# Single-residue edits to a minibinder against a DUF952 domain-containing protein

The target is a DUF952 domain-containing protein from the Terrabacteria group.

Target sequence: METYHRESAAAREAGITYHLVPVPVWEAAKSTEWYTPEAYEADGFIHCTNGIDQLVDVATMFYVADDREFRVLVLDVSSINSDIRYDDDGQLFPHIYGPLNTSAVVGEFAVSRLDDGTFLSINR

Starting binder: RRRRRRRRLREEFFRRFNRPLERNFRRLMRILRERFGSDPETIEEIEDYLDDIFLSFFPGYFR

Modelled complex:
């Protein structure tokens, strides 16, 4: 937990956050002005994570059974047009309350997985 | 212990709102028990960690 809080502080200080998306979803959305994830209607917001180590655990928890490839998007927080809130005690999981303008995406990278679907690391 | 309460909240959430996520969580627990099943204390610690993530990830639902 201390490593995750250190990573969260570093991301917040750098003005960035991370968002996990299946590759087919992002390939369809990245040339458009606005993006919403598949769970947006059900969740009511876009999930972000303020640390790579934490993101790997979140990815496994929510996507271990999903056979698609995934991408991690690096978001510039100051460029996000919708309201972003840090509702959890550790500020580990920012939530964007509205669609994401794709102009806020400033980087992306792949993730590695084991054969059983668990996520191992982010390939930078 | 808070462990029972948190697990009841997660299970209620799956039942009411997100049954596909329940199947994914069950698969994850099966994987973890296959890897670490000879050490029940380790399984309990991992499940506690996962519940902490889950409740932090959906804070508006459980406040």
């Amino acid at each position: 937990m201390e490593t995750y809080h250190r990573e969260s502080a570093a991301a917040r200080e750098a003005g960035i956050t991370y968002h996990l998306v299946p590759v087919p979803v992002w390939e369809a959305a990245k040339s458009t002005e606005w993006y919403t994830p598949e769970a947006y209607e059900a969740d009511g917001f876009i999930h972000c994570t303020n640390g790579i180590d934490q993101l790997v655990d979140v990815a496994t928890m929510f996507y271990v059974a999903d056979d698609r490839e995934f991408r991690v998007l690096v978001l510039d927080v100051s460029s996000i047009n919708s309201d972003i809130r840090y509702d959890d005690d550790g500020q580990l999981f920012p939530h964007i309350y509205g669609p994401l303008n794709t102009s806020a995406v400033v980087g992306e990278f792949a993730v590695s997985r084991l054969d059983d679907g668990t996520f191992l690391s982010i390939n930078r | 212990r808070r462990r029972r309460r948190r697990r009841r909240l997660r299970e209620e959430f799956f039942r009411r709102f997100n049954r596909p996520l329940e199947r994914n969580f069950r698969r994850l627990m099966r994987i973890l028990r296959e890897r670490f099943g000879s050490d029940p204390e380790t399984i309990e610690e991992i499940e506690d960690y996962l519940d902490d993530i889950f409740l932090s990830f959906f804070p508006g639902y459980f406040r």

All structures and changes in binding described here are computed predictions, not measurements.

## 1. M29K

M29K yields a binder predicted to grip the target more firmly than the starting design, and it becomes the template. The starting design has no reliable modelled pose, whereas the mutant does. K29, in helix 2, makes no lasting contact with the target, so any benefit of replacing a hydrophobic side chain with a charged one is presumably indirect.

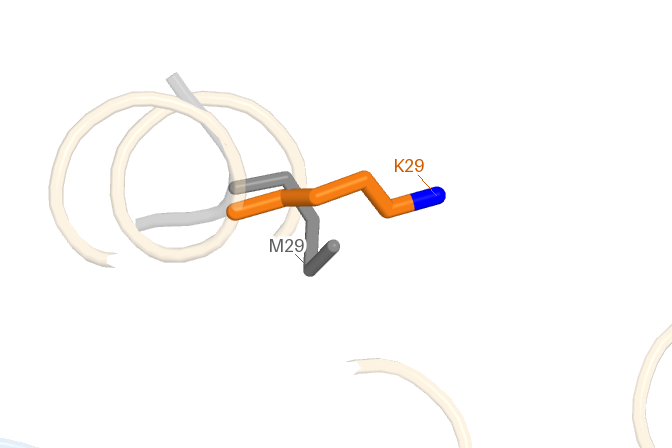
M29K, with the old binder overlaid on the new pose and no target residue near enough to draw; close-ups show old side chains in gray, new ones in orange and target residues in blue. Only one of the repeated predictions is pictured each time, with dashes for its possible hydrogen bonds; only those that persist from model to model count as bonds in the text.

## 2. S38A

If the binder takes on S38A, its engagement with the target will likely be severely impaired. S38 lies in a loop and has no persistent target contact, yet the mutant cannot be placed reliably. The contacts do not explain this, though the serine hydroxyl may support the turn between helices 2 and 3.

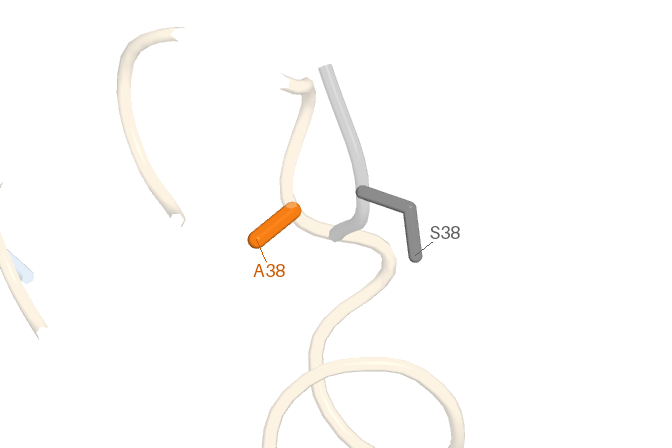
S38A overlaid on the template's pose, with no target residue near enough to draw.

## 3. N24I

With N24I, the modelled complex seems far more loosely bound. N24, in helix 2, rests against target M61 and hydrogen-bonds to its backbone. Isoleucine has no polar side-chain group to make that bond, which may be why the pose becomes uncertain.

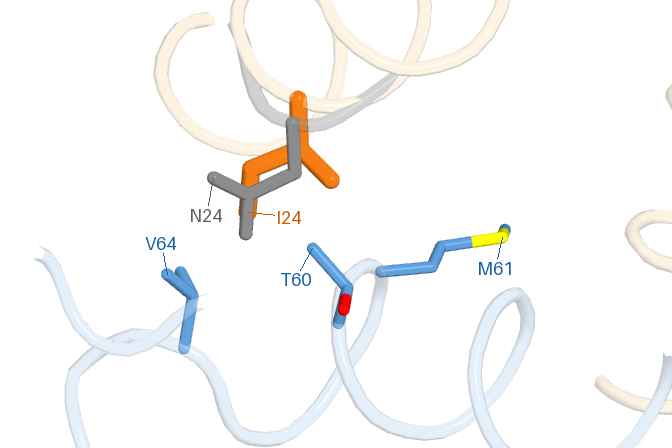
N24I with target T60, M61 and V64.

## 4. P59L

P59L yields a binder predicted to grip the target much less firmly than the template. P59, in the loop after helix 3, lies against target F45, and no dependable pose remains without it. Leucine is also hydrophobic, so the loss probably reflects proline's compact ring or its restraint on the backbone.

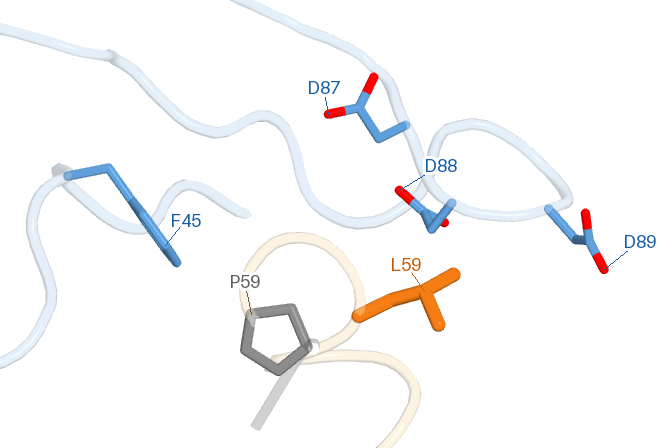
P59L with target F45, D87, D88 and D89.

## 5. L21R

If the binder takes on L21R, its engagement will likely be impaired. L21, in helix 2, sits against target M61 and F62, while the mutant has no well-defined placement. A long, charged side chain is plausibly a poor match for this nonpolar patch.

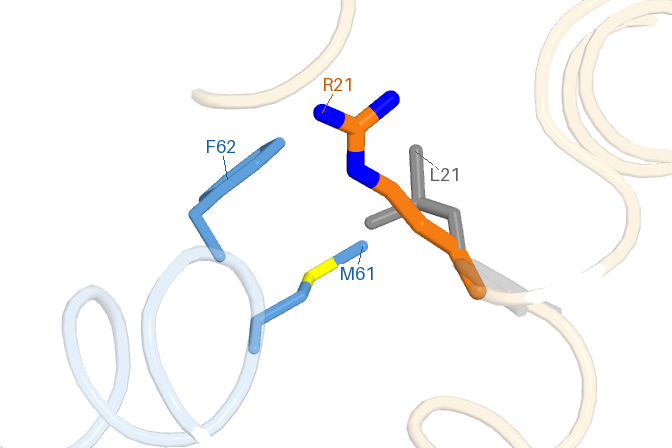
L21R overlaid on the template's pose, with target M61 and F62.

## 6. F57P

With F57P, the predicted complex seems much looser. F57, in helix 3, nestles against target H47, V58 and F62. Proline removes the aromatic ring and may also distort the helix; either could account for the loss of a reliable pose.

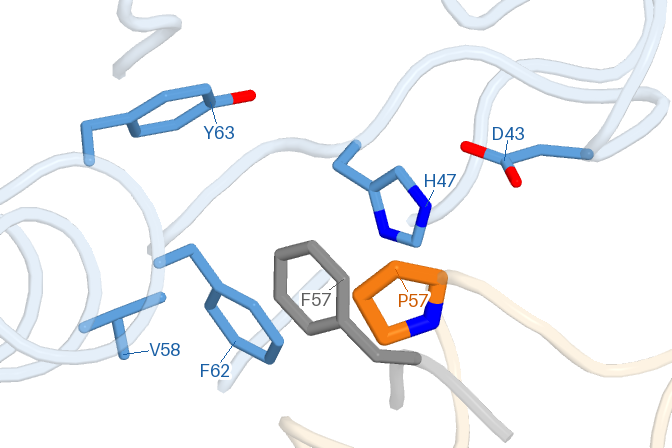
F57P with target D43, H47, V58, F62 and Y63.

## 7. L55M

L55M yields a binder predicted to grip about as firmly as the template, and it is not carried forward. L55, in helix 3, only grazes target D87 and D88, and M55 makes no lasting contact. A like-charge approach between binder D52 and target D88 also disappears, without evident gain. Position 55 appears peripheral.

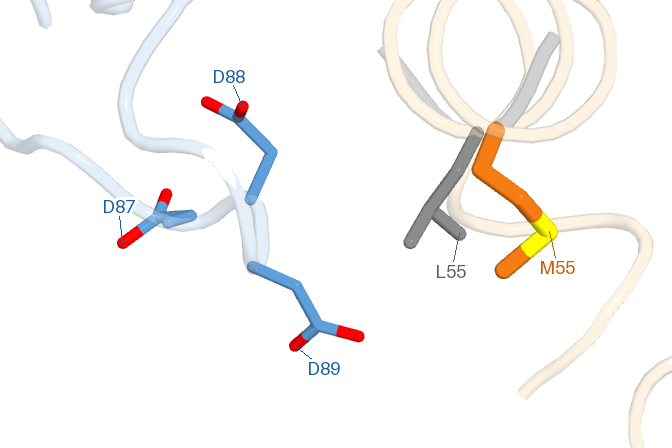
L55M with target D87, D88 and D89.

## 8. R35Y

If the binder takes on R35Y, its engagement will likely be enhanced, and this mutant becomes the template. R35, in helix 2, forms a hydrogen bond with target Y4 and a salt bridge with target D57. Y35 gives up both and lies against target R124, a residue that may suit an aromatic ring better than a second positive charge.

Elsewhere, binder I53 gains contact with target D57 and M61, and the like-charge approach of binder D52 to target D88 is relieved. Binder S56 loses a hydrogen bond to target H95. The added packing may outweigh the lost polar bonds.

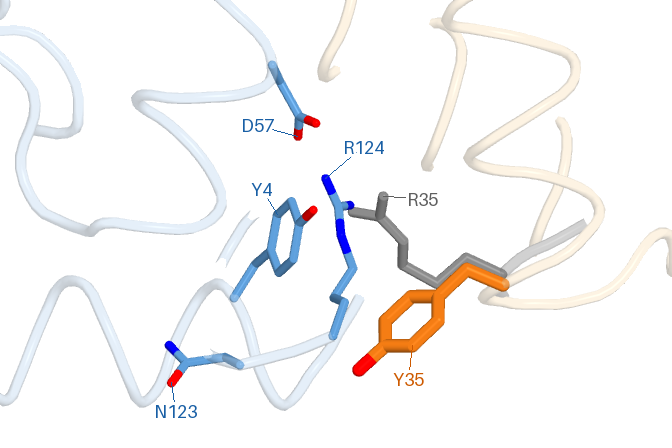
R35Y with target Y4, D57, N123 and R124.

## 9. Y49R

With Y49R, the modelled complex seems far more loosely bound. Y49, in helix 3, fits among target M1, Y4, Q54, D57 and L92 and hydrogen-bonds to D57. Arginine could in principle pair with that aspartate, but the mutant has no reliable pose, suggesting that charge cannot stand in for the ring's packing.

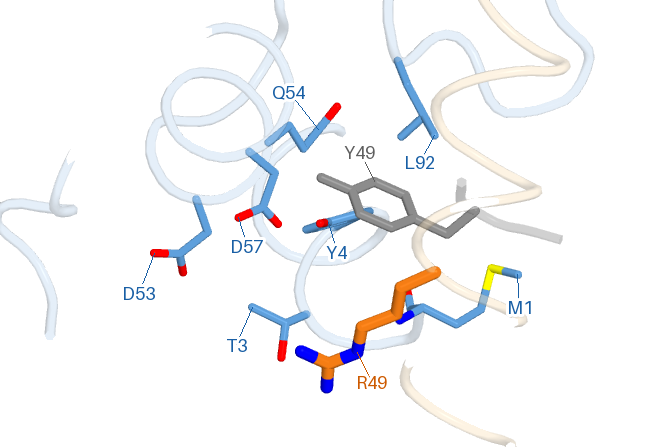
Y49R with target M1, T3, Y4, D53, Q54, D57 and L92.

## 10. L28R

L28R yields a binder predicted to hold the target far more weakly than the template. L28, in helix 2, lies against target D57 and M61. With arginine the placement becomes uncertain despite the nearby acid, perhaps because this position needs to cover the methionine with a nonpolar surface.

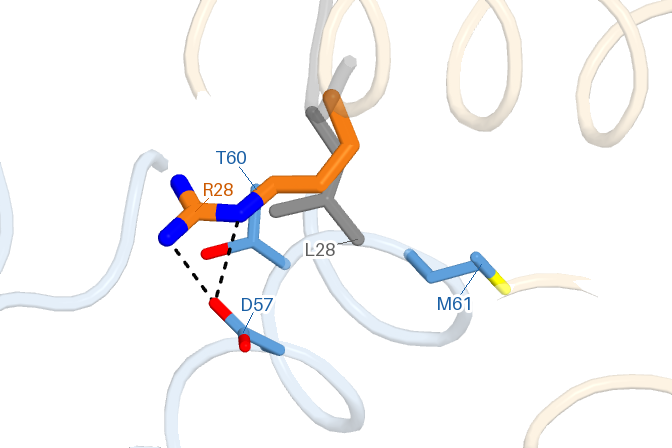
L28R with target D57, T60 and M61.

## 11. P40E

If the binder takes on P40E, its engagement will likely be greatly impaired. P40 has no persistent target contact, so the interface offers no explanation for the loss of a dependable pose. The proline may help set the start of helix 3.

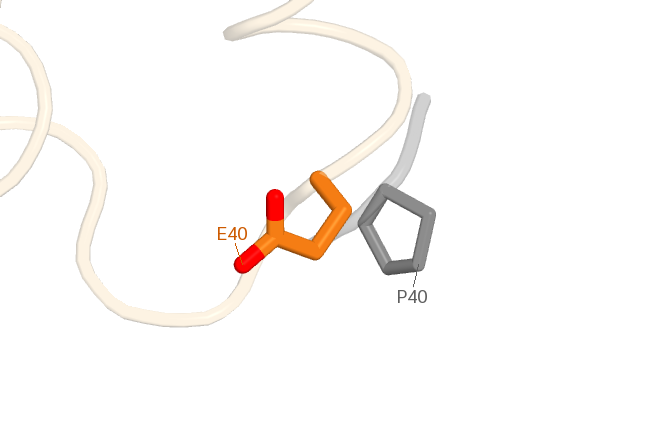
P40E overlaid on the template's pose, with no target residue near enough to draw.

## 12. F25M

With F25M, the predicted complex seems much more loosely bound. F25, in helix 2, leans on target M61, and the mutant cannot be placed with confidence. Methionine keeps the nonpolar character, so the rigid, flat ring may be what counts, either against the target or within the binder.

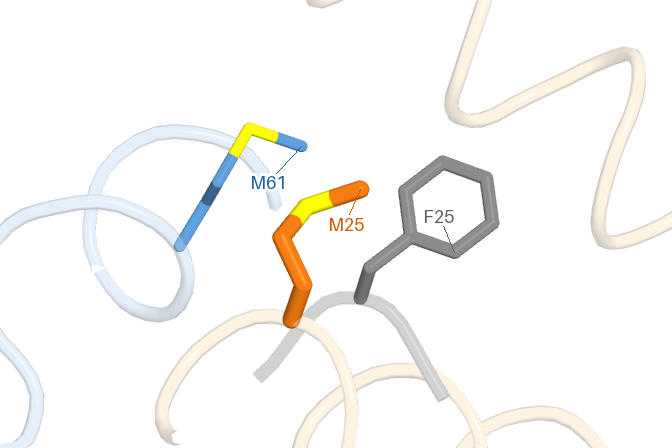
F25M with target M61.

## 13. F54L

F54L yields a binder predicted to grip the target far more firmly, and it becomes the template. F54, in helix 3, only brushes target F62, whereas L54 settles against target M61. Binder L50 also reaches M61, and binder S56 regains its hydrogen bond to target H95. Contacts of binder E45 with target M1 and binder I53 with target D57 are lost. Leucine's size and shape may let the helix seat better around M61.

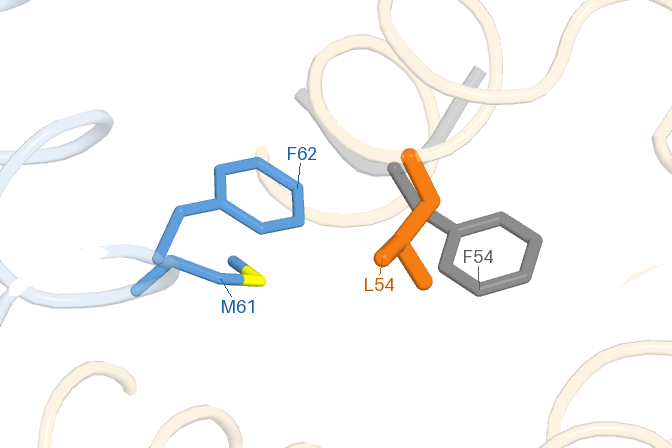
F54L with target M61 and F62.

## 14. F57T

If the binder takes on F57T, its engagement will likely be severely impaired. Threonine is too small to replace the ring lying against target H47, V58 and F62, and no reliable pose remains. Together with F57P, this suggests a need for a large nonpolar side chain, although both replacements also suit a helix poorly.

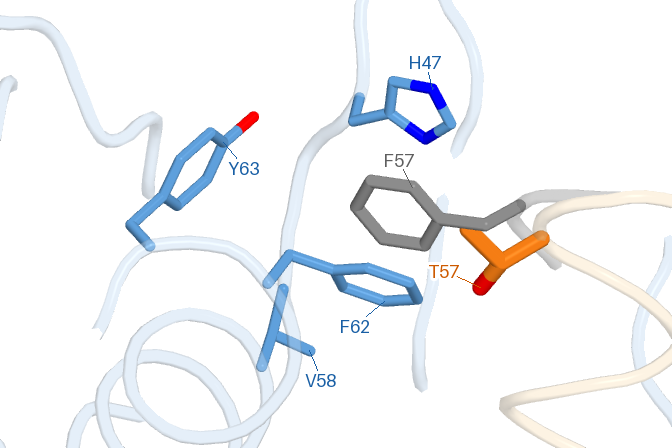
F57T overlaid on the template's pose, with target H47, V58, F62 and Y63.

## 15. L21W

With L21W, the modelled complex seems more loosely bound. L21 meets both target M61 and F62, but W21 keeps only F62. New contacts of binder N24, L28 and I53 with target V64, T60 and D57, respectively, do not compensate. Considered with L21R, this points to a preference for a nonpolar side chain of moderate size.

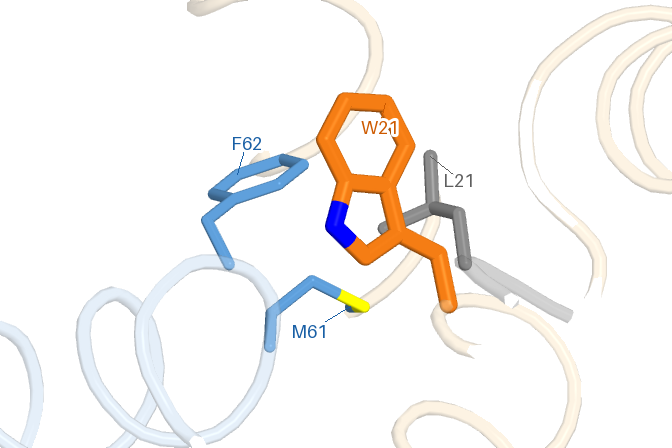
L21W with target M61 and F62.

## 16. Y49L

Y49L yields a binder predicted to grip much less firmly than the template, with no dependable pose. Leucine cannot hydrogen-bond to target D57 and offers less surface to target M1, Y4, Q54 and L92. Since arginine also fares badly, the site probably favors tyrosine's combination of ring and hydroxyl.

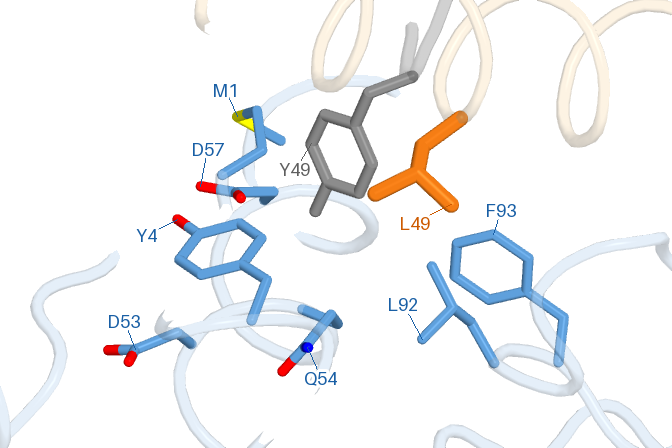
Y49L overlaid on the template's pose, with target M1, Y4, D53, Q54, D57, L92 and F93.

## 17. L32M

If the binder takes on L32M, its engagement will likely be impaired. L32, in helix 2, only skims target Y4, D57 and R124, while M32 presses against target M1 and Y4. Binder I53 and L54 also gain contact with target D57 and F62, respectively. These added contacts do not explain the decline; leucine may simply brace the binder's helices better.

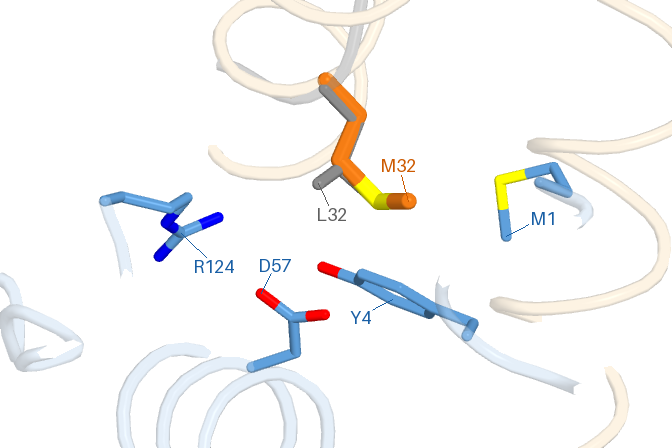
L32M with target M1, Y4, D57 and R124.

## 18. L54V

With L54V, the predicted complex seems more loosely bound. L54 lies firmly against target M61, but the shorter valine only just reaches target M61 and F62. The hydrogen bond from binder S56 to target H95 is lost, while binder E45 and I53 regain contact with target M1 and D57, largely reversing the shifts seen with F54L. Leucine appears to fit between a phenylalanine that is too bulky and a valine that is too short.

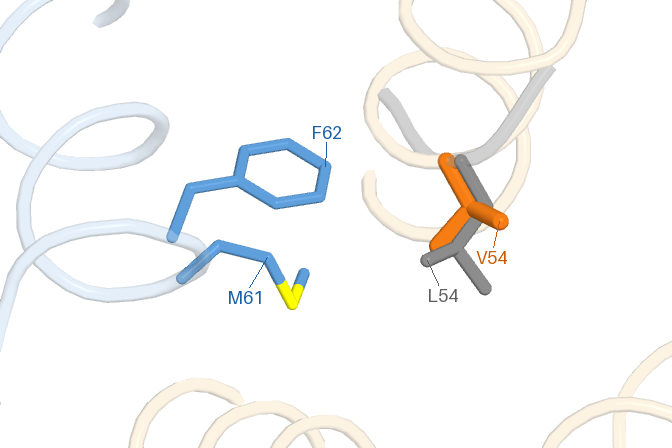
L54V with target M61 and F62.

## The resulting design

The best design is mutant 13, which carries M29K, R35Y and F54L. It has a confidently modelled interface and is predicted to bind far better than the starting design.

Final binder: RRRRRRRRLREEFFRRFNRPLERNFRRLKRILREYFGSDPETIEEIEDYLDDILLSFFPGYFR

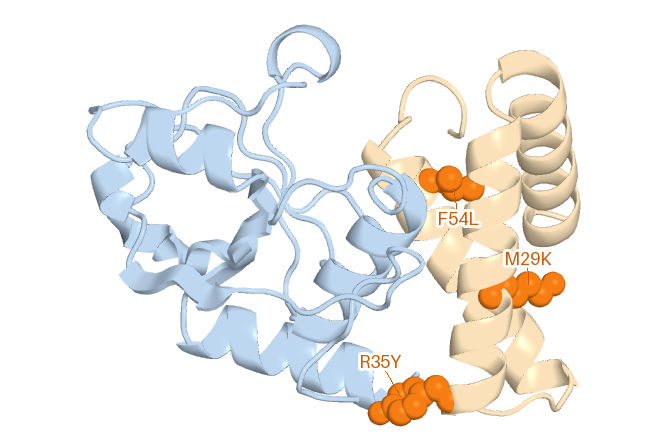
The final complex, with the target in pale blue, the binder in pale orange and side chains that differ from the start as orange spheres.

## What the predictions favor against this target

The predictions favor a largely nonpolar face, built from helices 2 and 3, around target M61 and F62. Binder L21, F25, L28, L50, I53 and L54 surround M61, while L21, I53, F57 and F58 cover F62. Leucine is preferred at 21, 28 and 54, and phenylalanine at 25 and 57, the latter also meeting target H47 and V58. Binder P59 extends this face to target F45.

A second, aromatic cluster addresses the target's termini. Binder Y49 and F36 lie against target M1 and Y4, and binder Y35 against target R124. Polar links come from binder Y49 to target D57, N24 to the backbone of target M61, S56 to target H95 and R2 to target D89. Of these positions, only 24 and 49 are tested, and both favor the original hydrogen-bonding residue.

The predictions disfavor arginine at binder positions 21, 28 and 49, even where a target aspartate is close. They also disfavor tryptophan at 21, valine or phenylalanine at 54, proline or threonine at 57, and methionine at 25 or 32, although methionine is tolerated at the peripheral position 55. Binder K29, S38 and P40 are worth keeping despite their lack of steady target contact, possibly because they support the fold that presents the interface.